User: The target is a thioesterase from Gammaproteobacteria, possibly a single domain of it: MSKVSIDFPDYAHFSMSQSVRIQDVNYRKHLGHDKLVSMIHEARAAFFESIGICELEDSAQGYILADLQVMYIDEAFFGDELVFDIAVTEVSNRSCQMLYRVSKATDDKDKPKIITLAKTGVVFYDYEQRKAISVPQSIVVF

The starting design is a 71-residue minibinder: GRKLSLEEKQEALRQAAKEIFGEEGAKNVEAVLYPDDDDKLIAAVRLFNFDFSMRDKIYEFLSRVSEIQFS

The predicted pose of the binder on its target:
């Protein structure tokens, strides 16, 4: 019986905060599992922009998510402030893995509560030519 | 309703994957529930070989995982 196991390193290449909004929760006011993945996507887009990769450019410099692994460890609720940490790993010629750690602050600032860990395989892709392309130099440096 | 056992929840996840993705699509989905050291139930989901046409079904499945995990 193998488990999905995601280890986030002791560093992050990018961090941002996002609030859980009323539209993100289900009828029990818990952050939906699907909405959490959407918030991870928002953090990934912000990270890419911070390193010069603009998702609003033409599709010749896009990417594909090849897979997704998520460990839903604890719950978040409406009004929570969540921190999204991102680390790039396993960089190859046309792909990388991205790790995500989602946490919320507790009364003990040294012990944030881990809500979710995630990992995505990313393949850089030219949608006009329909083929994988080289990893951008801004990703290679990680 | 009574609370589902862990095995009943695991079976519900398997059936939800088949219902949402079909028999072939469910082969690209792994979803497991297990207790941590404090008996809190963790849900681990792995999705393979998906594309954007599957996005709505993926989100539907993740919502179902939440309902089962916390039922």
């Amino acid at each position: 019986m193998s488990k999905v196991s995601i280890d986030f390193p002791d560093y992050a290449h990018f961090s941002m905060s996002q609030s859980v909004r009323i539209q993100d929760v289900n009828y029990r006011k818990h952050l939906g599992h699907d909405k959490l993945v959407s918030m991870i996507h928002e953090a990934r887009a912000a990270f890419f922009e911070s390193i010069g990769i603009c998702e609003l450019e033409d599709s010749a410099q896009g990417y594909i998510l090849a897979d997704l692994q998520v460990m839903y460890i604890d719950e978040a609720f409406f009004g929570d402030e969540l921190v999204f940490d991102i680390a790039v790993t396993e960089v190859s010629n046309r792909s990388c893995q991205m790790l995500y750690r989602v946490s919320k602050a507790t009364d003990d600032k040294d012990k944030p509560k881990i809500i979710t860990l995630a990992k995505t395989g990313v393949v850089f892709y030219d949608y006009e030519q329909r083929k994988a392309i080289s990893v951008p130099q801004s990703i290679v440096v990680f | 309703g009574r609370k589902l056992s862990l095995e009943e929840k695991q079976e519900a996840l398997r059936q939800a994957a088949k219902e949402i993705f079909g028999e072939e699509g469910a082969k690209n989905v792994e979803a497991v529930l297990y207790p941590d050291d404090d008996d809190k139930l963790i849900a681990a989901v792995r999705l393979f070989n998906f594309d954007f046409s599957m996005r709505d079904k993926i989100y539907e499945f993740l919502s179902r995982v939440s309902e089962i995990q916390f039922s």

Where does it sit?

Reply: The binder's second strand pairs with the target strand running from Leu65 to Tyr72. Its third helix lies against the target's helical His33, Asp34, Val37 and Ser38, with target loops nearby. All structures and effects here are computed predictions, and none is confirmed by experiment.

User: What happens when the binder takes Arg46Ile, Asn49Trp and Phe70Lys together?

Reply: Arg46 rests against target Gln69, Asn49 makes a backbone hydrogen bond with target Ala66, and Phe70 touches target Glu75. Predicted binding is sharply reduced, so the starting design remains the parent, the one that receives further edits. No reliable bound arrangement emerges, and no single edit can be blamed.

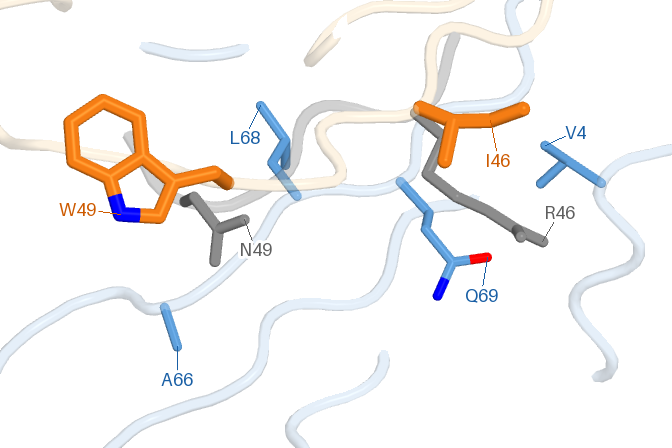
Arg46Ile and Asn49Trp are overlaid on the parent's pose near target Val4, Ala66, Leu68 and Gln69, with old side chains gray, new ones orange and target residues blue. Dashes in these pictures mark polar contacts in a single prediction; the text counts only contacts that most of the models share.

User: And Ser66Gln, in the third helix?

Reply: Ser66 touches target His33. The edit is computed to be favorable, and this candidate becomes the parent. Glutamine lies against target Gly32 and His33 and hydrogen-bonds to the backbone of target Leu31 and His33. Its longer side chain probably reaches polar groups that serine cannot.

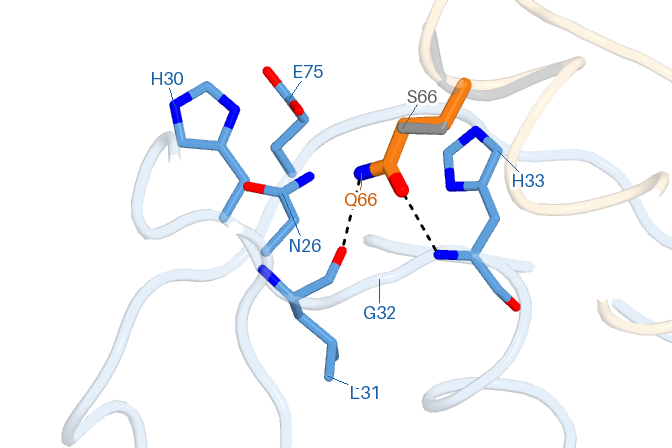
Ser66Gln is shown with target Leu31, Gly32 and His33.

User: What about Ala44Tyr, on the pairing strand?

Reply: Ala44 contacts target Val4. The candidate is predicted to bind more tightly and is carried forward. Tyrosine keeps that contact and adds packing and a hydrogen bond with target Gln69. A large side chain with a polar tip seems to suit this exposed surface, although binder Tyr34 loses target Lys3 and binder Tyr59 loses its hydrogen bond to target Ser38.

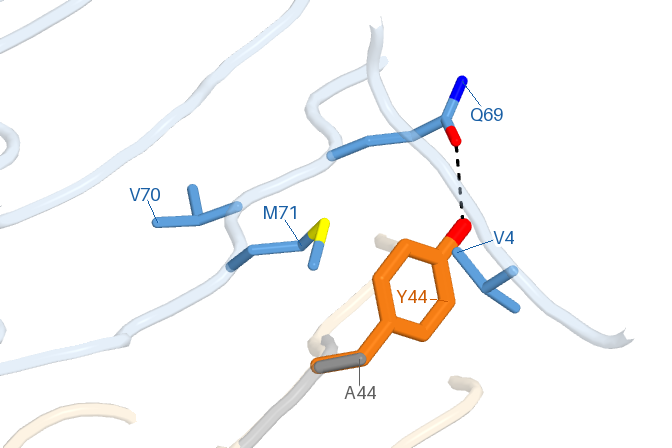
Ala44Tyr is shown with target Val4, Gln69 and Met71.

User: How does Tyr34Leu fare?

Reply: Tyr34, on the first strand, now touches target Met1. Predicted binding is unchanged, and the parent stays. Leucine meets target Val4 instead, perhaps trading one peripheral contact for another.

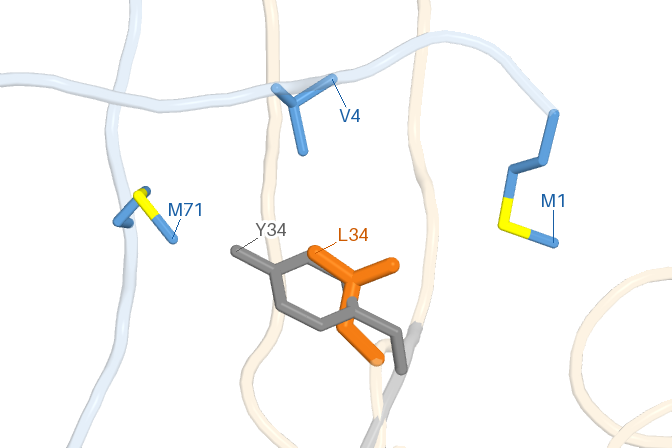
Tyr34Leu is shown with target Met1, Val4 and Met71.

User: And Leu47Phe?

Reply: Leu47 pairs with target Leu68 through the backbone. The edit is predicted to be neutral and is not kept. Phenylalanine preserves the pairing and adds packing against that leucine, apparently to little effect.

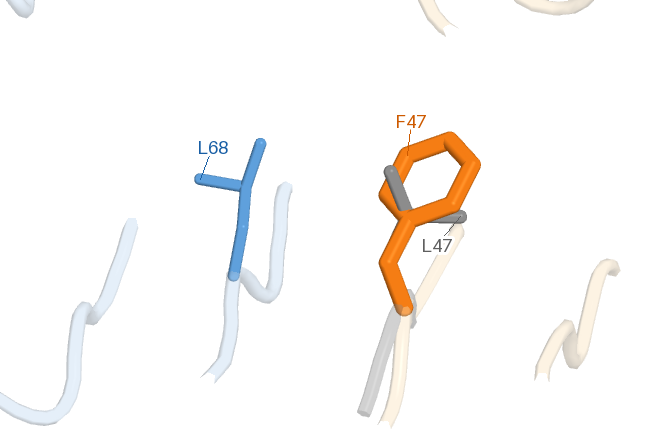
Leu47Phe is shown with target Leu68.

User: Suppose Ala43Glu, Leu47Arg and Phe52Leu come together.

Reply: Ala43 pairs with and rests against target Tyr72, Leu47 pairs with target Leu68, and Phe52 covers target Leu65, Asp67 and Leu68. The combination is predicted to be strongly deleterious and is dropped. Backbone pairing survives, but Leu52 only grazes target Tyr127. Glu43 hydrogen-bonds to target His33, while binder Gln69 loses its bond there. Glu43 also approaches target Glu75, so charge repulsion may contribute, though no edit is isolated.

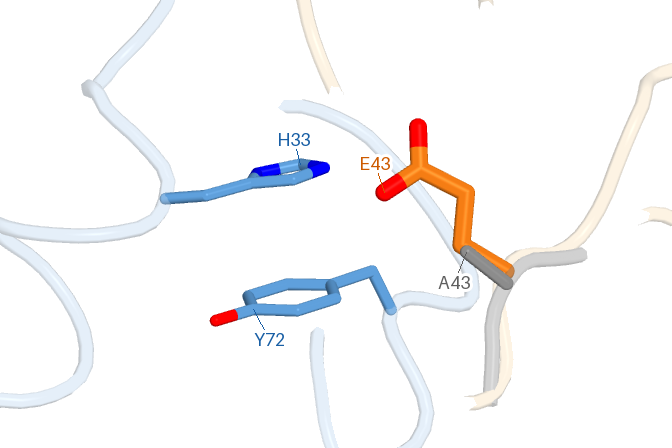
Ala43Glu is shown with target His33 and Tyr72.

User: What does the reversal Gln66Ser do?

Reply: Gln66 holds the target backbone at Leu31 and His33. With serine, the candidate is predicted to bind more weakly, so glutamine stays. Serine still touches target His33 and finds a hydrogen bond to target Arg28, but the backbone bonds disappear, supporting the idea that they matter.

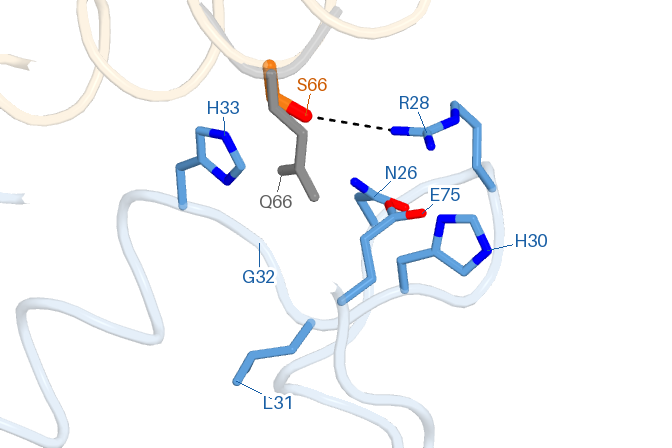
Gln66Ser is shown with target Arg28, Leu31, Gly32 and His33.

User: What about Leu41Met?

Reply: Leu41 only brushes target Tyr72. The edit is predicted to be harmless, and the parent stands. Methionine is just as remote, which likely explains the indifference.

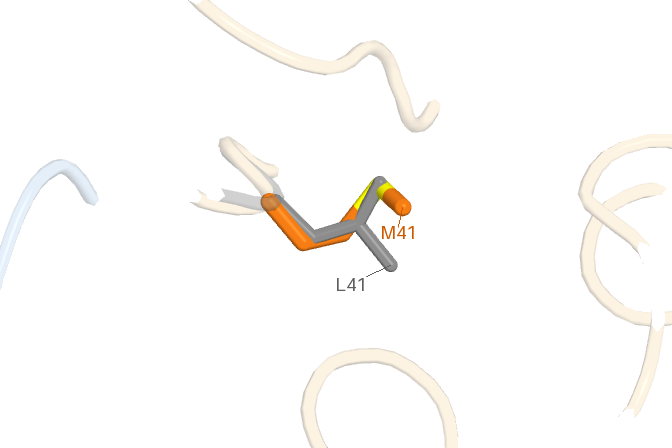
Leu41Met is shown with no target residue close enough to draw.

User: And Ser63Thr?

Reply: Ser63 hydrogen-bonds to target Asp34. Predicted binding is essentially unchanged, so serine is retained. Threonine hardly meets that aspartate, suggesting the bond is dispensable, though binder Tyr59 regains its bond to target Ser38 and may compensate.

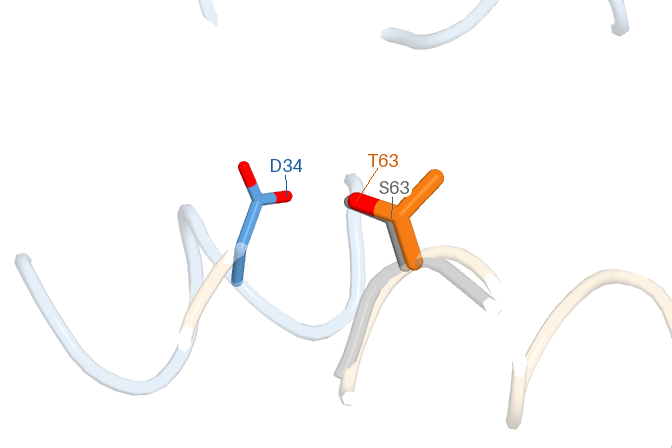
Ser63Thr is shown with target Asp34.

User: How does Ala43Trp do?

Reply: Ala43 sits against target Tyr72, backbone to backbone. The edit is computed to be highly unfavorable and is discarded. Tryptophan keeps both the pairing and the packing, so the contacts do not explain the loss. Its rigid double ring may be too bulky here.

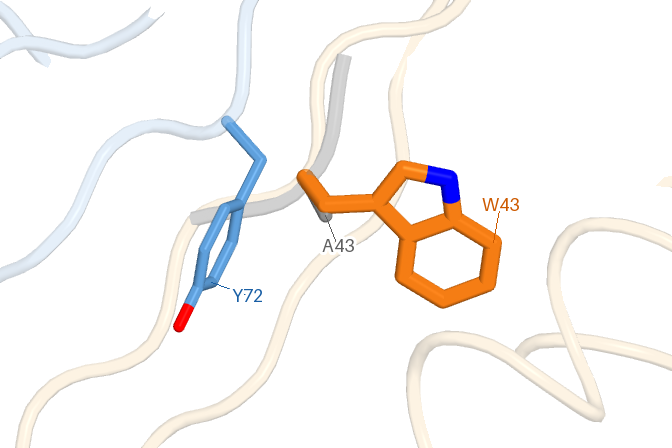
Ala43Trp is shown with target Tyr72.

User: And Arg46Phe?

Reply: Arg46 lies along target Gln69. This edit is predicted to be neutral, leaving the parent in place. Phenylalanine touches the same residue, so the positive charge appears unnecessary.

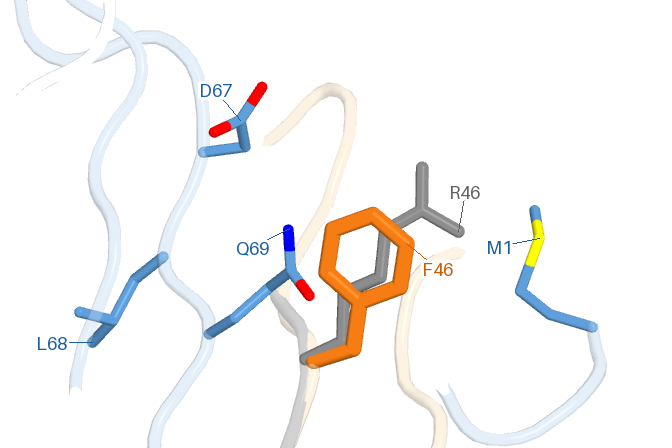
Arg46Phe is shown with target Asp67, Leu68 and Gln69.

User: What about Val45Leu, Leu62Lys and Gln66His together?

Reply: Val45 pairs with target Val70, Leu62 covers target His33, Asp34 and Val37, and Gln66 bonds to the target backbone at Leu31 and His33. The candidate is predicted to bind far more weakly and is set aside. Leu45 adds packing on target Val70 and Tyr72, but Lys62 retains only target Val37. His66 bonds to target His33 and Glu75 while losing target Leu31. That loss, or a charge beside nonpolar valine, could be costly, but the effects cannot be separated.

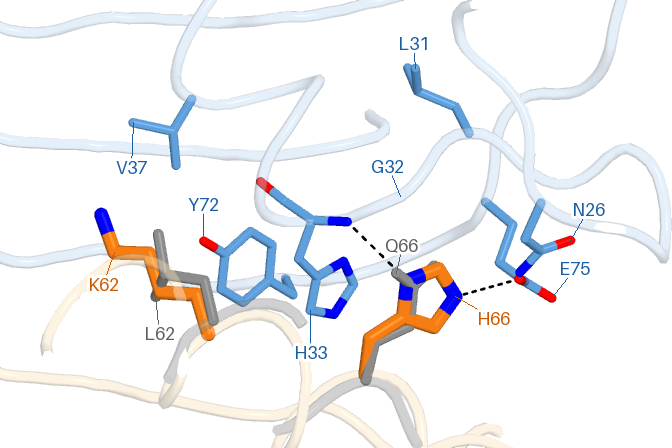
Gln66His and Leu62Lys are shown with target Leu31, His33, Val37 and Glu75.

User: And Tyr44Met with Leu62Gln and Gln69Lys?

Reply: Tyr44 contacts target Val4 and Gln69, Leu62 covers the target helix, and binder Gln69 hydrogen-bonds to target His33. Predicted binding is about the same, so the parent is kept. Met44 nestles among target Val4, Ile6 and Met71. Gln62 touches target His33 and Val37 and bonds to target Tyr72. Lys69 keeps the histidine bond and adds a salt bridge to target Glu75. Each replacement finds partners, though gains may mask losses.

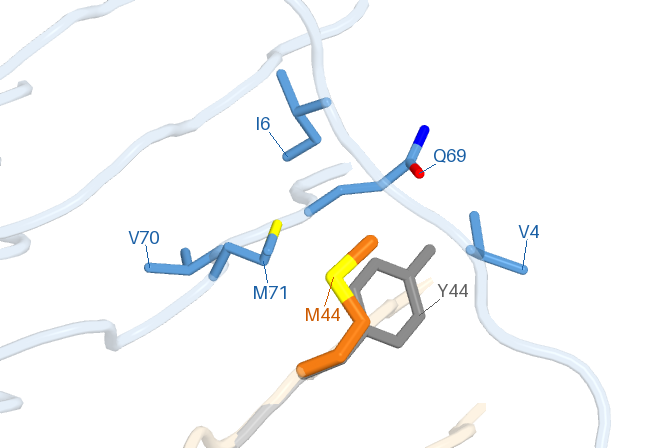
Tyr44Met is shown with target Val4, Ile6, Gln69 and Met71.

User: What happens with Phe50Ile, Phe52Asp and Arg55Met?

Reply: In this parent, Phe50 only skims target Leu65 and Ala66, Phe52 covers target Leu65, Asp67 and Leu68, and Arg55 has no consistent partner. The set is predicted to be beneficial and gives the new parent. Ile50 packs along target Leu65, Ala66 and Asp67 and forms a backbone bond with that alanine. Asp52 hydrogen-bonds to target Tyr127, and Met55 grazes target Leu65. The binder's loop may settle more snugly on the target strand, but credit belongs to the group.

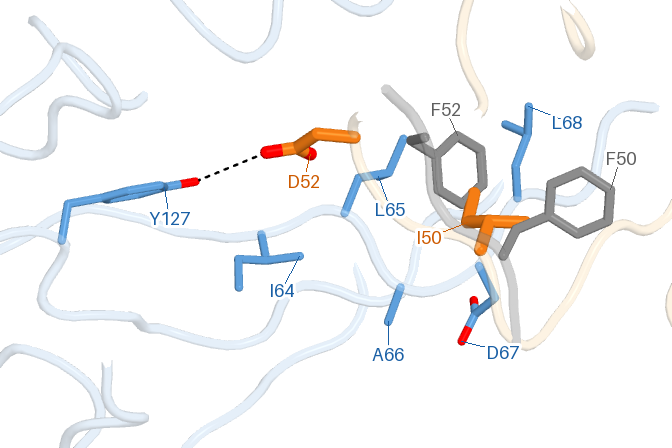
Phe50Ile and Phe52Asp are shown with target Leu65, Ala66, Asp67 and Tyr127.

User: And Glu30Thr, Tyr59Phe and Gln66Lys?

Reply: Glu30 has no lasting target contact, and Tyr59 lies on target Asp34, Val37 and Ser38. Gln66 now bonds to target Asn26, His33 and Glu75, besides its backbone partners. The trio is predicted to be harmful and is not adopted. Thr30 stays out of contact, and Phe59 loses target Ser38. Lys66 keeps the backbone bond to target Leu31 and forms a salt bridge with target Glu75, but loses the bonds to target Asn26 and His33. Lysine can only donate hydrogen bonds, whereas glutamine also accepts them, which may matter, though the other edits could contribute.

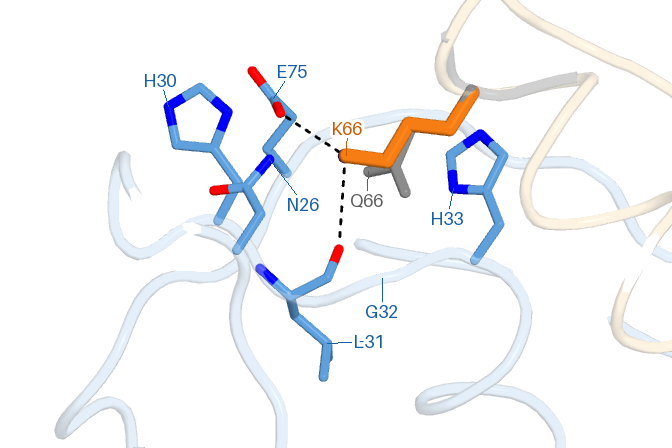
Gln66Lys is shown with target Asn26, Leu31, His33 and Glu75.

User: What about Ala43Leu?

Reply: Ala43 still pairs with and touches target Tyr72. The edit is predicted to be neutral, so alanine stays. Leucine keeps both contacts, suggesting there is room for moderate bulk, if not for tryptophan.

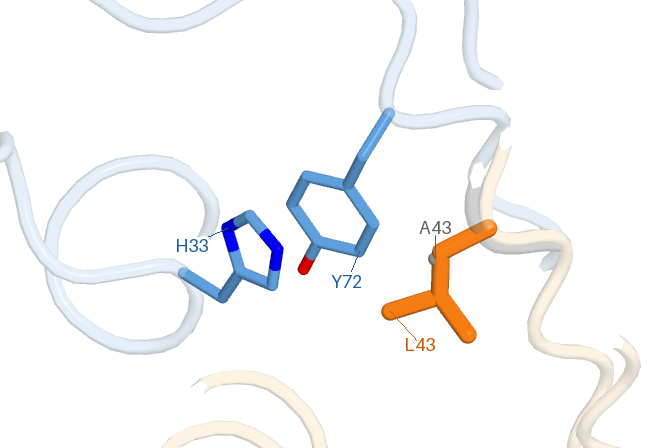
Ala43Leu is shown with target His33 and Tyr72.

User: Which design comes out best?

Reply: The parent carrying Ala44Tyr, Phe50Ile, Phe52Asp, Arg55Met and Ser66Gln. Its predicted binding is greatly improved over the start, with a confidently modelled interface: GRKLSLEEKQEALRQAAKEIFGEEGAKNVEAVLYPDDDDKLIAYVRLFNIDDSMMDKIYEFLSRVQEIQFS

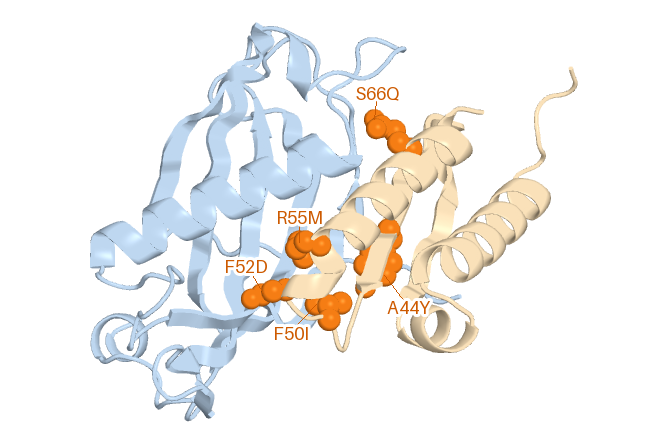
The final complex has the target in pale blue and the binder in pale orange, with changed side chains as orange spheres.

User: What does this target want from a binder?

Reply: The predictions favor a strand whose positions 43, 45 and 47 pair with target Tyr72, Val70 and Leu68, continuing through 49 and 50 to target Ala66. They favor tyrosine over alanine at 44, against target Val4 and Gln69, and, as a set, Ile50, Asp52 and Met55 near target Leu65 and Tyr127.

On the binder's helix, Tyr59 and Leu62 cover the patch around target Val37, and glutamine is preferred at 66, where it reaches the target backbone at Leu31 and His33. Binder positions 34, 41, 46, 47 and 63 each tolerate a substitution without gain.

The predictions argue against tryptophan at 43 and serine at 66. Glutamate at 43, lysine at 62, and histidine or lysine at 66 also warrant caution, though they appear only within unfavorable combinations.